User: The target is the GGDEF domain of the probable diguanylate cyclase DgcF from Escherichia coli.

Target sequence: QHLTVMLLDIDYFKSINDNYGHECGDKVLSVFARHIQKIVGDKGLVARMGGEEFAVAVPSVNPVDGLLMAEKIRKGVELQPFTWQQKTLYLTVSIGVGSGRASYLTLTDDFNKLMVEADTCLYRSKKDGRNRTSTMRY

Starting nanobody, numbered sequentially like the target: QLQLVESGGGLVQAGGSMRLSCAASGSVSFWVSGWHRQAPGKQRELVAAIFAGETFYDDSVKGRFTISRDNTKNTVYLQMNSLKVEDTAVYYCARGVLLNRGGKTYWGQGTQVTVSS

Reply: The structures and binding effects described here, however plausible, are computed rather than measured.

User: True or false: the G96L variant binds less tightly than the starting design.

Reply: False; it is predicted to bind far more tightly. G96, in CDR3, has no steady contact, whereas leucine reaches the target's helical T108 and F111, probably filling a nonpolar gap. The binder's W31 also shifts from target L107 and T108 toward A47, A55 and V56. This variant becomes the template, the best design so far, on which the next step builds.

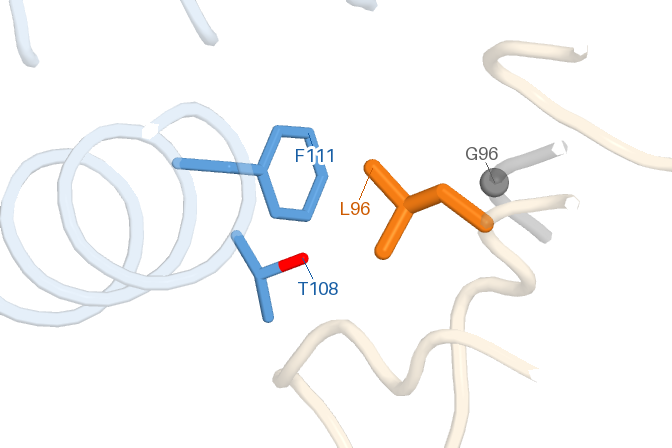
G96L beside target T108 and F111, with the old side chain gray, the new one orange and target residues blue. Only one of the repeated predictions is pictured each time, with dashes for its possible hydrogen bonds; the text goes by what most predictions agree on, which may be fewer bonds.

User: Does the variant with F51M, A52V and L98F outperform the template?

Reply: No, it is predicted to underperform badly. In the template, binder F51 lies against target L3, L45, A57, P59, Y104 and L107, binder A52 against G44, L45 and P59, and binder L98 against M49 and F111. The variant cannot be placed reliably on the target. Reshaping these side chains may spoil a close fit, but no single substitution can be blamed.

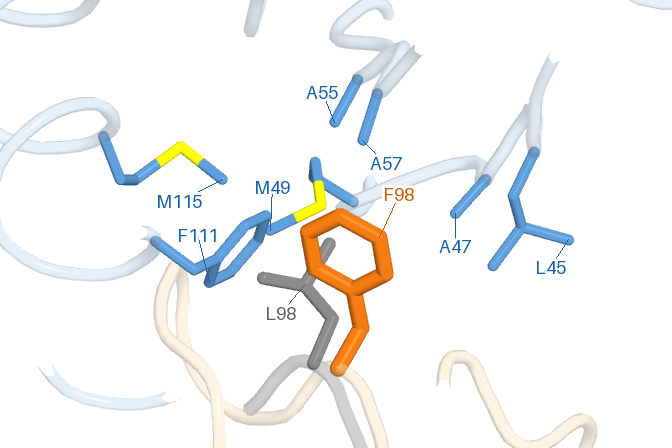
L98F, with target residues including A47, M49, F111 and M115.

User: Good or bad for binding: A52F, E54M and T105Q together?

Reply: Very bad, by prediction, and no dependable bound structure emerges. The binder's small A52 sits close to target G44, where a ring may not fit. Binder E54 and T105 hydrogen-bond to target S60 and T108 respectively, so polar contacts are at risk too.

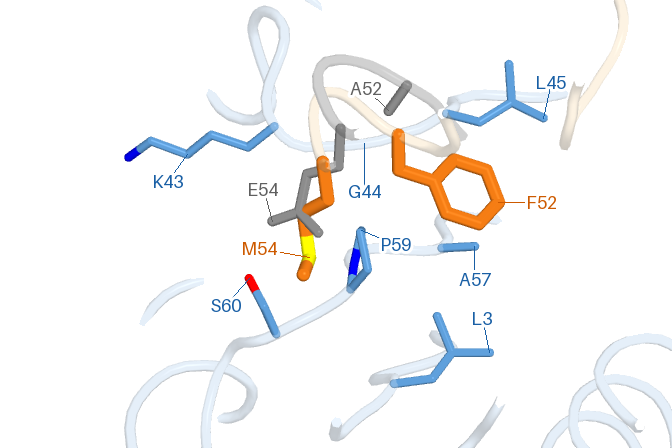
A52F and E54M, with target residues including G44, L45, P59 and S60.

User: Were the binder to carry G103A, how would it fare against the template?

Reply: Probably worse, though the prediction leaves some doubt. This CDR3 position keeps its backbone hydrogen bond to target N112, and the new methyl group touches T108 and F111. However, binder L98 loses target M49, so the added packing may come at a neighbor's expense.

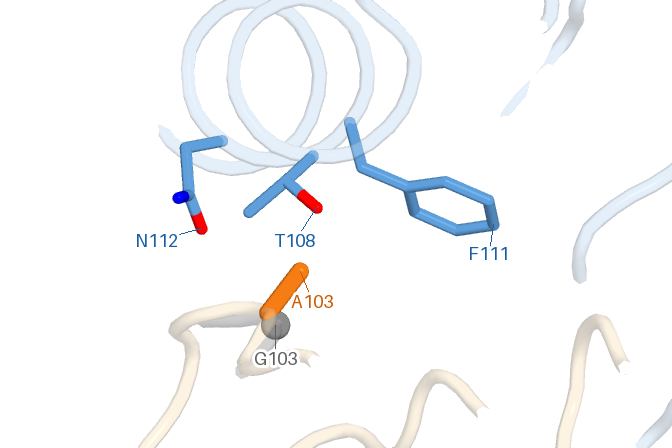
G103A beside target T108, F111 and N112.

User: Does binding get worse or better with F30S, G53S and F56N?

Reply: Better, according to the prediction, and all three enter the template. In CDR2, G53 has a backbone hydrogen bond with target D42; serine also bonds to that backbone and adds packing against the residue. Binder position 30 only grazes target L45 either way, and position 56 stays against target Y104. The serine's closer fit may help, but this step cannot assign credit.

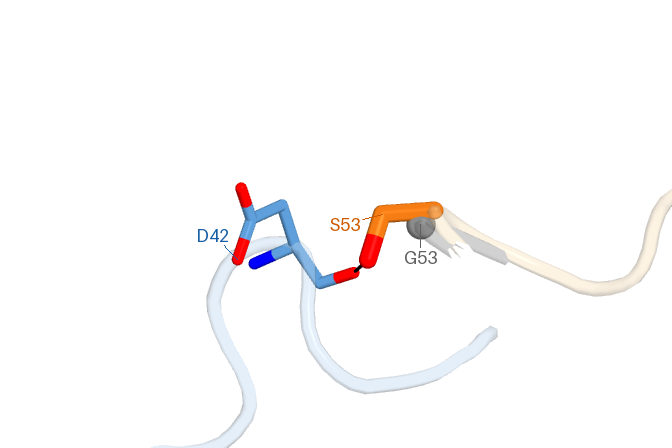
G53S beside target D42.

User: Is the F51I variant worse at binding than the template?

Reply: Yes, far worse as modelled. F51, in CDR2, spans a hydrophobic patch of the target. Isoleucine keeps P59 and Y104 there but loses L3, L45, A57 and L107. Being nonpolar is apparently insufficient without the ring's reach and flat face.

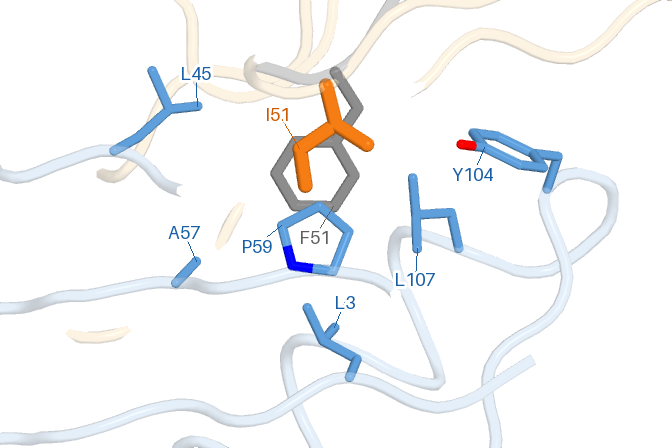
F51I among target L3, L45, A57, P59, Y104 and L107.

User: True or false: the S53L variant binds less tightly than the template.

Reply: False; predicted binding is roughly equal, and serine stays. Leucine gives up the hydrogen bond to the backbone of target D42 but still rests against that residue. Either the bond contributes little or the larger side chain compensates.

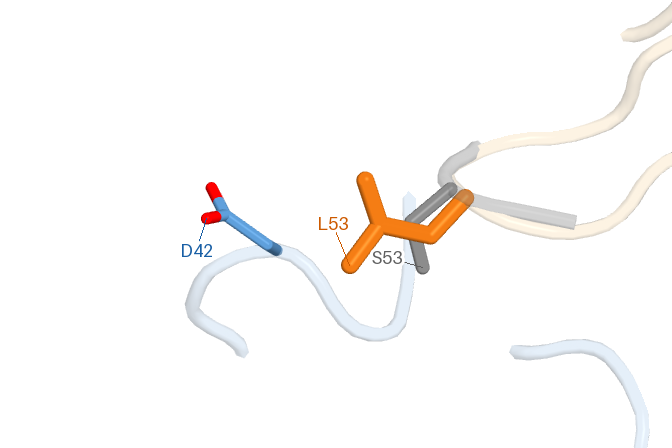
S53L beside target D42.

User: Does R101W outperform the template?

Reply: No, it is expected to underperform. R101, in CDR3, forms salt bridges with target E53 and D119 and touches M49. Tryptophan contacts target L7, M49 and E53, but it is uncharged, and packing seems a poor substitute for pairing with those acids.

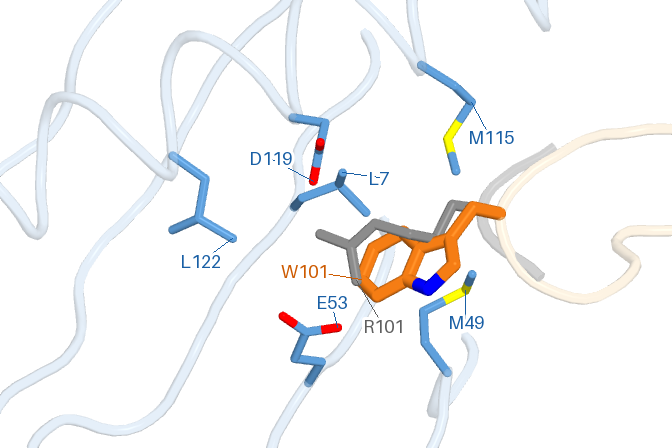
R101W, with target residues including L7, M49, E53 and D119.

User: Good or bad for binding: G103N?

Reply: Neither, as computed, so glycine stays. Asparagine keeps the backbone hydrogen bond to target N112 and also bonds to it through the side chain. Meanwhile binder L98 loses target F111, and binder R101 loses M49 and its salt bridge to D119. The gains and losses may cancel.

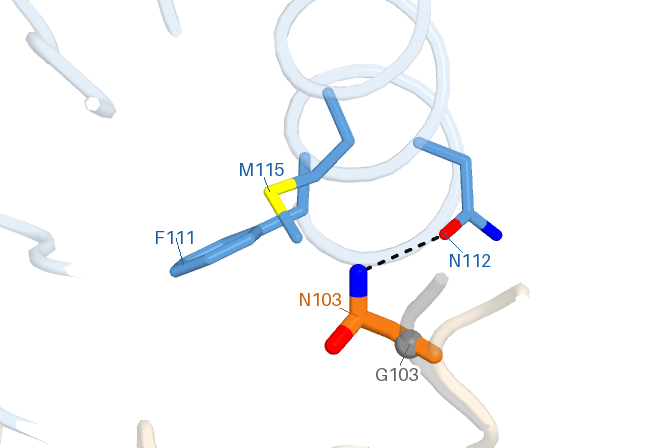
G103N beside target F111, N112 and M115.

User: Were the binder to carry E54Y, R101N and T105Q, how would it fare?

Reply: Far worse than the template, in the prediction, with no trustworthy placement on the target. The template's E54 hydrogen-bonds to target Q1 and S60, its R101 pairs with target E53 and D119, and its T105 bonds to target T108. Disturbing so much polar anchoring could explain the result, though the individual effects are inseparable here.

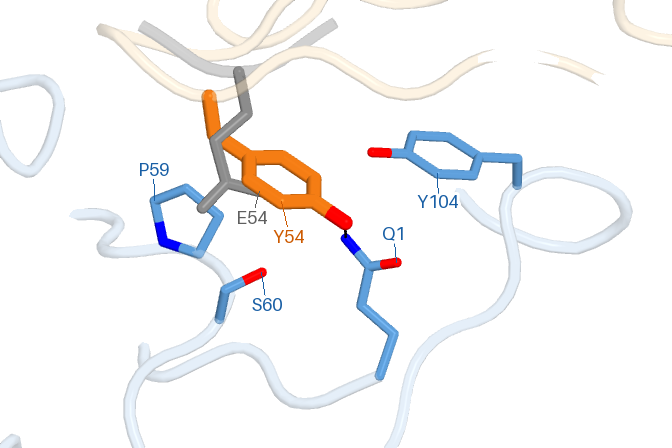
E54Y with target Q1, P59, S60 and Y104.

User: Can you tell me whether binding gets worse or better with G103A on the current template?

Reply: Worse, the prediction says, echoing the earlier tentative result. Alanine retains the backbone bond to target N112 and touches F111, but binder L98 trades F111 for target M115, and binder R101 loses target M49. Again the methyl seems to unsettle the rest of CDR3.

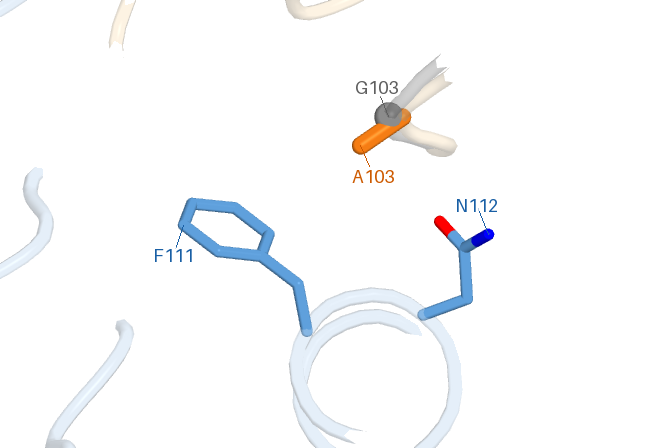
G103A beside target F111 and N112.

User: Is the W31S variant worse at binding than the template?

Reply: No, it is predicted to be better, and it becomes the template. W31, in CDR1, covers target L45, A47, A55, V56, A57 and F111, while serine merely brushes L45. In exchange, binder S30 gains a hydrogen bond to the backbone of target V46, and binder L98 reaches target A47. The bulky ring may keep its neighbors from settling, despite its own extensive contact.

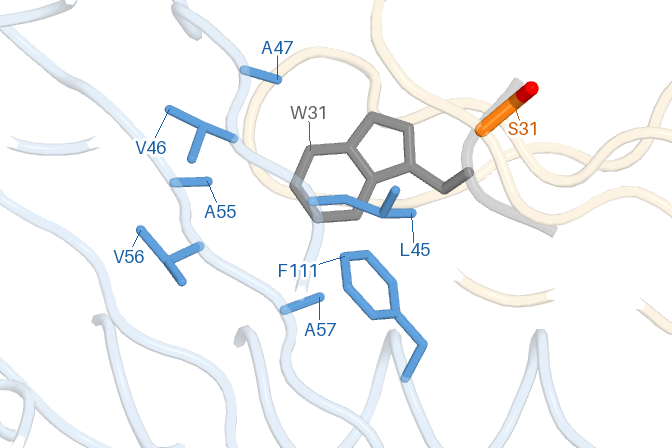
W31S, with target residues including L45, V46, A47 and F111.

User: True or false: with E54Y alone, the binder holds less tightly than the template.

Reply: True, predicted binding is much weaker. E54, in CDR2, hydrogen-bonds to target S60 and Y104 in this template and leans on P59. Tyrosine keeps only the P59 contact. Binder A49 and F51 also lose target Y104, and F51 loses L3, suggesting that the carboxylate helps organize the nearby hydrophobic packing.

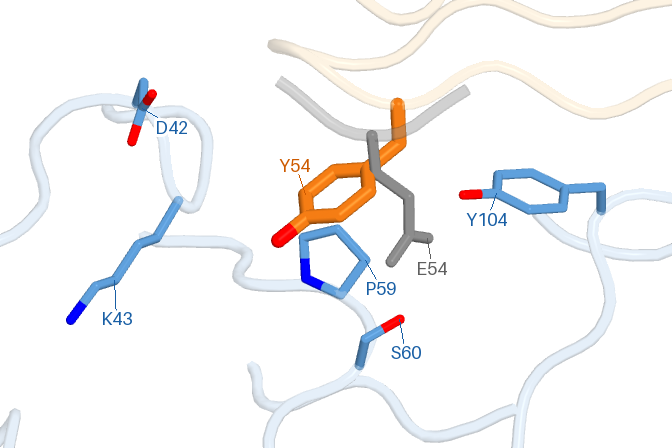
E54Y, with target residues including P59, S60 and Y104.

User: Does G103M outperform the template?

Reply: No, its computed binding is weaker. Methionine keeps the backbone bond to target N112 and adds packing on L107, T108 and F111. Yet binder L96 loses T108, and binder R101 loses its salt bridges to target E53 and D119. Since asparagine is tolerated here, the trouble may be nonpolar groups competing for the target helix more than size itself.

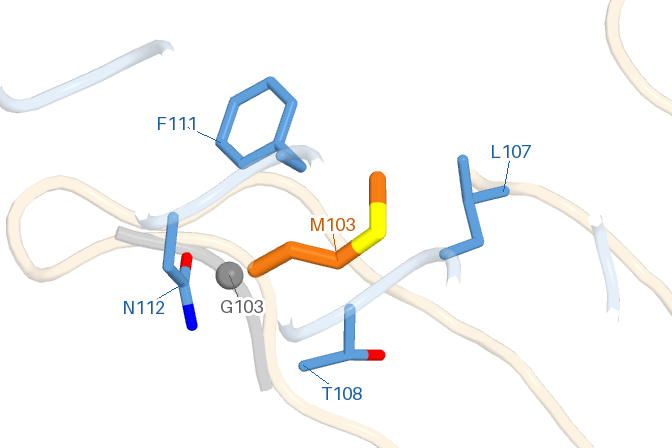
G103M beside target L107, T108, F111 and N112.

User: Good or bad for binding: S31A, A52G and R101G?

Reply: Bad, as modelled, and the binder sits differently on the target. Its residue 31 moves from the edge of target L45 onto L107 and T108, while its residue 52 leaves target G44 and skims T108, F111 and N112. Binder G101 cannot form salt bridges and only grazes target Q1. Losing the charge plausibly contributes, but is not isolated here.

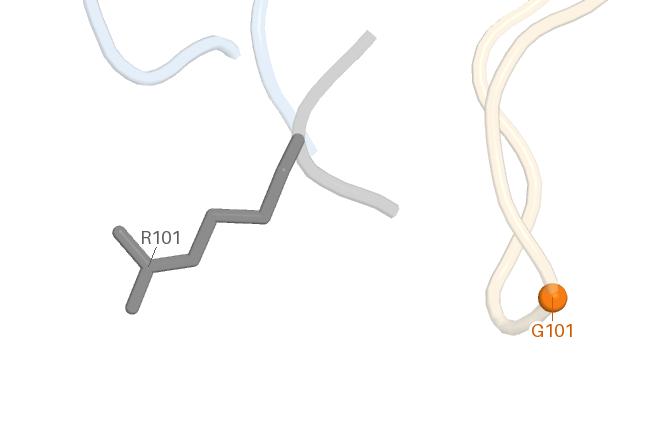
R101G with the old binder laid onto the new pose, and no target residue close enough to draw.

User: Were the binder to carry A52N, how would it fare?

Reply: It is expected to fare far worse than the template, and no reliable bound arrangement is found. Binder A52 nestles against target G44, which has no side chain, so the methyl lies right by the target's backbone. A larger, polar amide probably lacks room there.

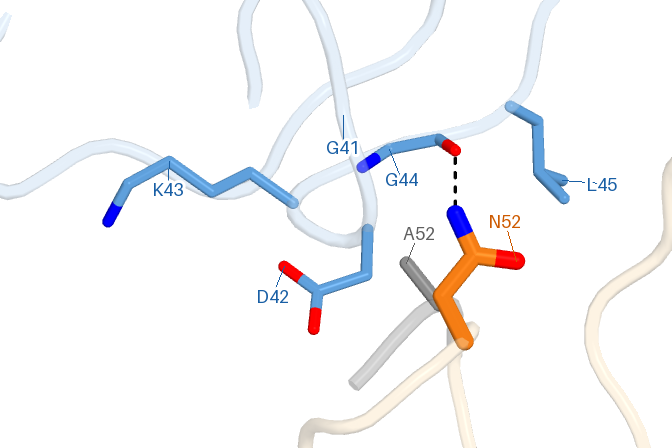
A52N with target G41, D42, K43, G44 and L45.

User: Does binding get worse or better with F51M alone?

Reply: Much worse, by prediction. Methionine retains target L45, A57, P59 and Y104 but misses L3 and L107, and binder E54 loses its hydrogen bond to Y104. Like isoleucine, it seems unable to fill the patch as phenylalanine does.

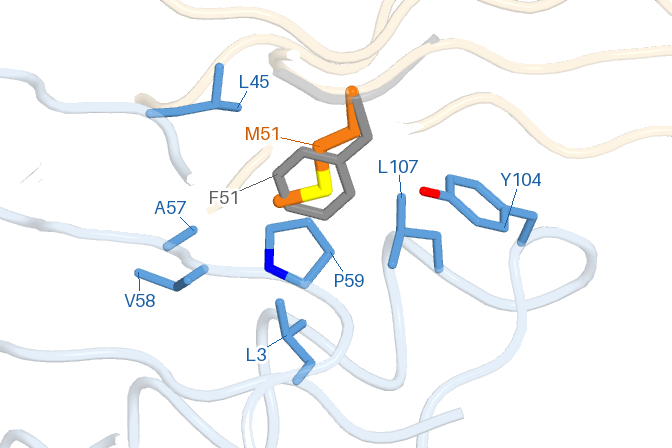
F51M, with target residues including L3, L45, A57, P59, Y104 and L107.

User: Which design is best overall?

Reply: The one carrying G96L, F30S, G53S, F56N and W31S. It is predicted to bind far better than the start, with a confidently modelled interface.

Its sequence: QLQLVESGGGLVQAGGSMRLSCAASGSVSSSVSGWHRQAPGKQRELVAAIFASETNYDDSVKGRFTISRDNTKNTVYLQMNSLKVEDTAVYYCARLVLLNRGGKTYWGQGTQVTVSS

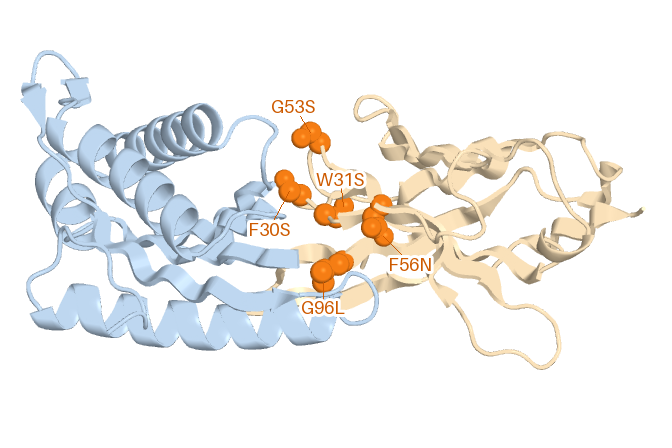
The whole final complex, with the target pale blue, the binder pale orange and side chains that differ from the start as orange spheres.

User: What does this target want from a binder?

Reply: The predictions favor a fitted hydrophobic center with polar anchors around it. In CDR2, that means phenylalanine at 51 across the target patch that includes L3, Y104 and L107, a small alanine at 52 against target G44, and glutamate at 54 bonding to target S60 and Y104. Position 53 accepts serine or leucine.

In CDR3, they favor leucine at 96 against target L107 and T108, and arginine at 101 paired with target E53 and D119. The best design also keeps its L98 on target A47, M49 and F111 and its T105 bonded to target T108, though neither is varied alone. In CDR1, serine is preferred to tryptophan at 31.

The predictions argue against isoleucine or methionine at binder position 51, added bulk at 52, tyrosine at 54 and loss of the charge at 101. At 103, glycine or asparagine is favored over alanine or methionine, whose extra packing appears to cost more elsewhere than it gains.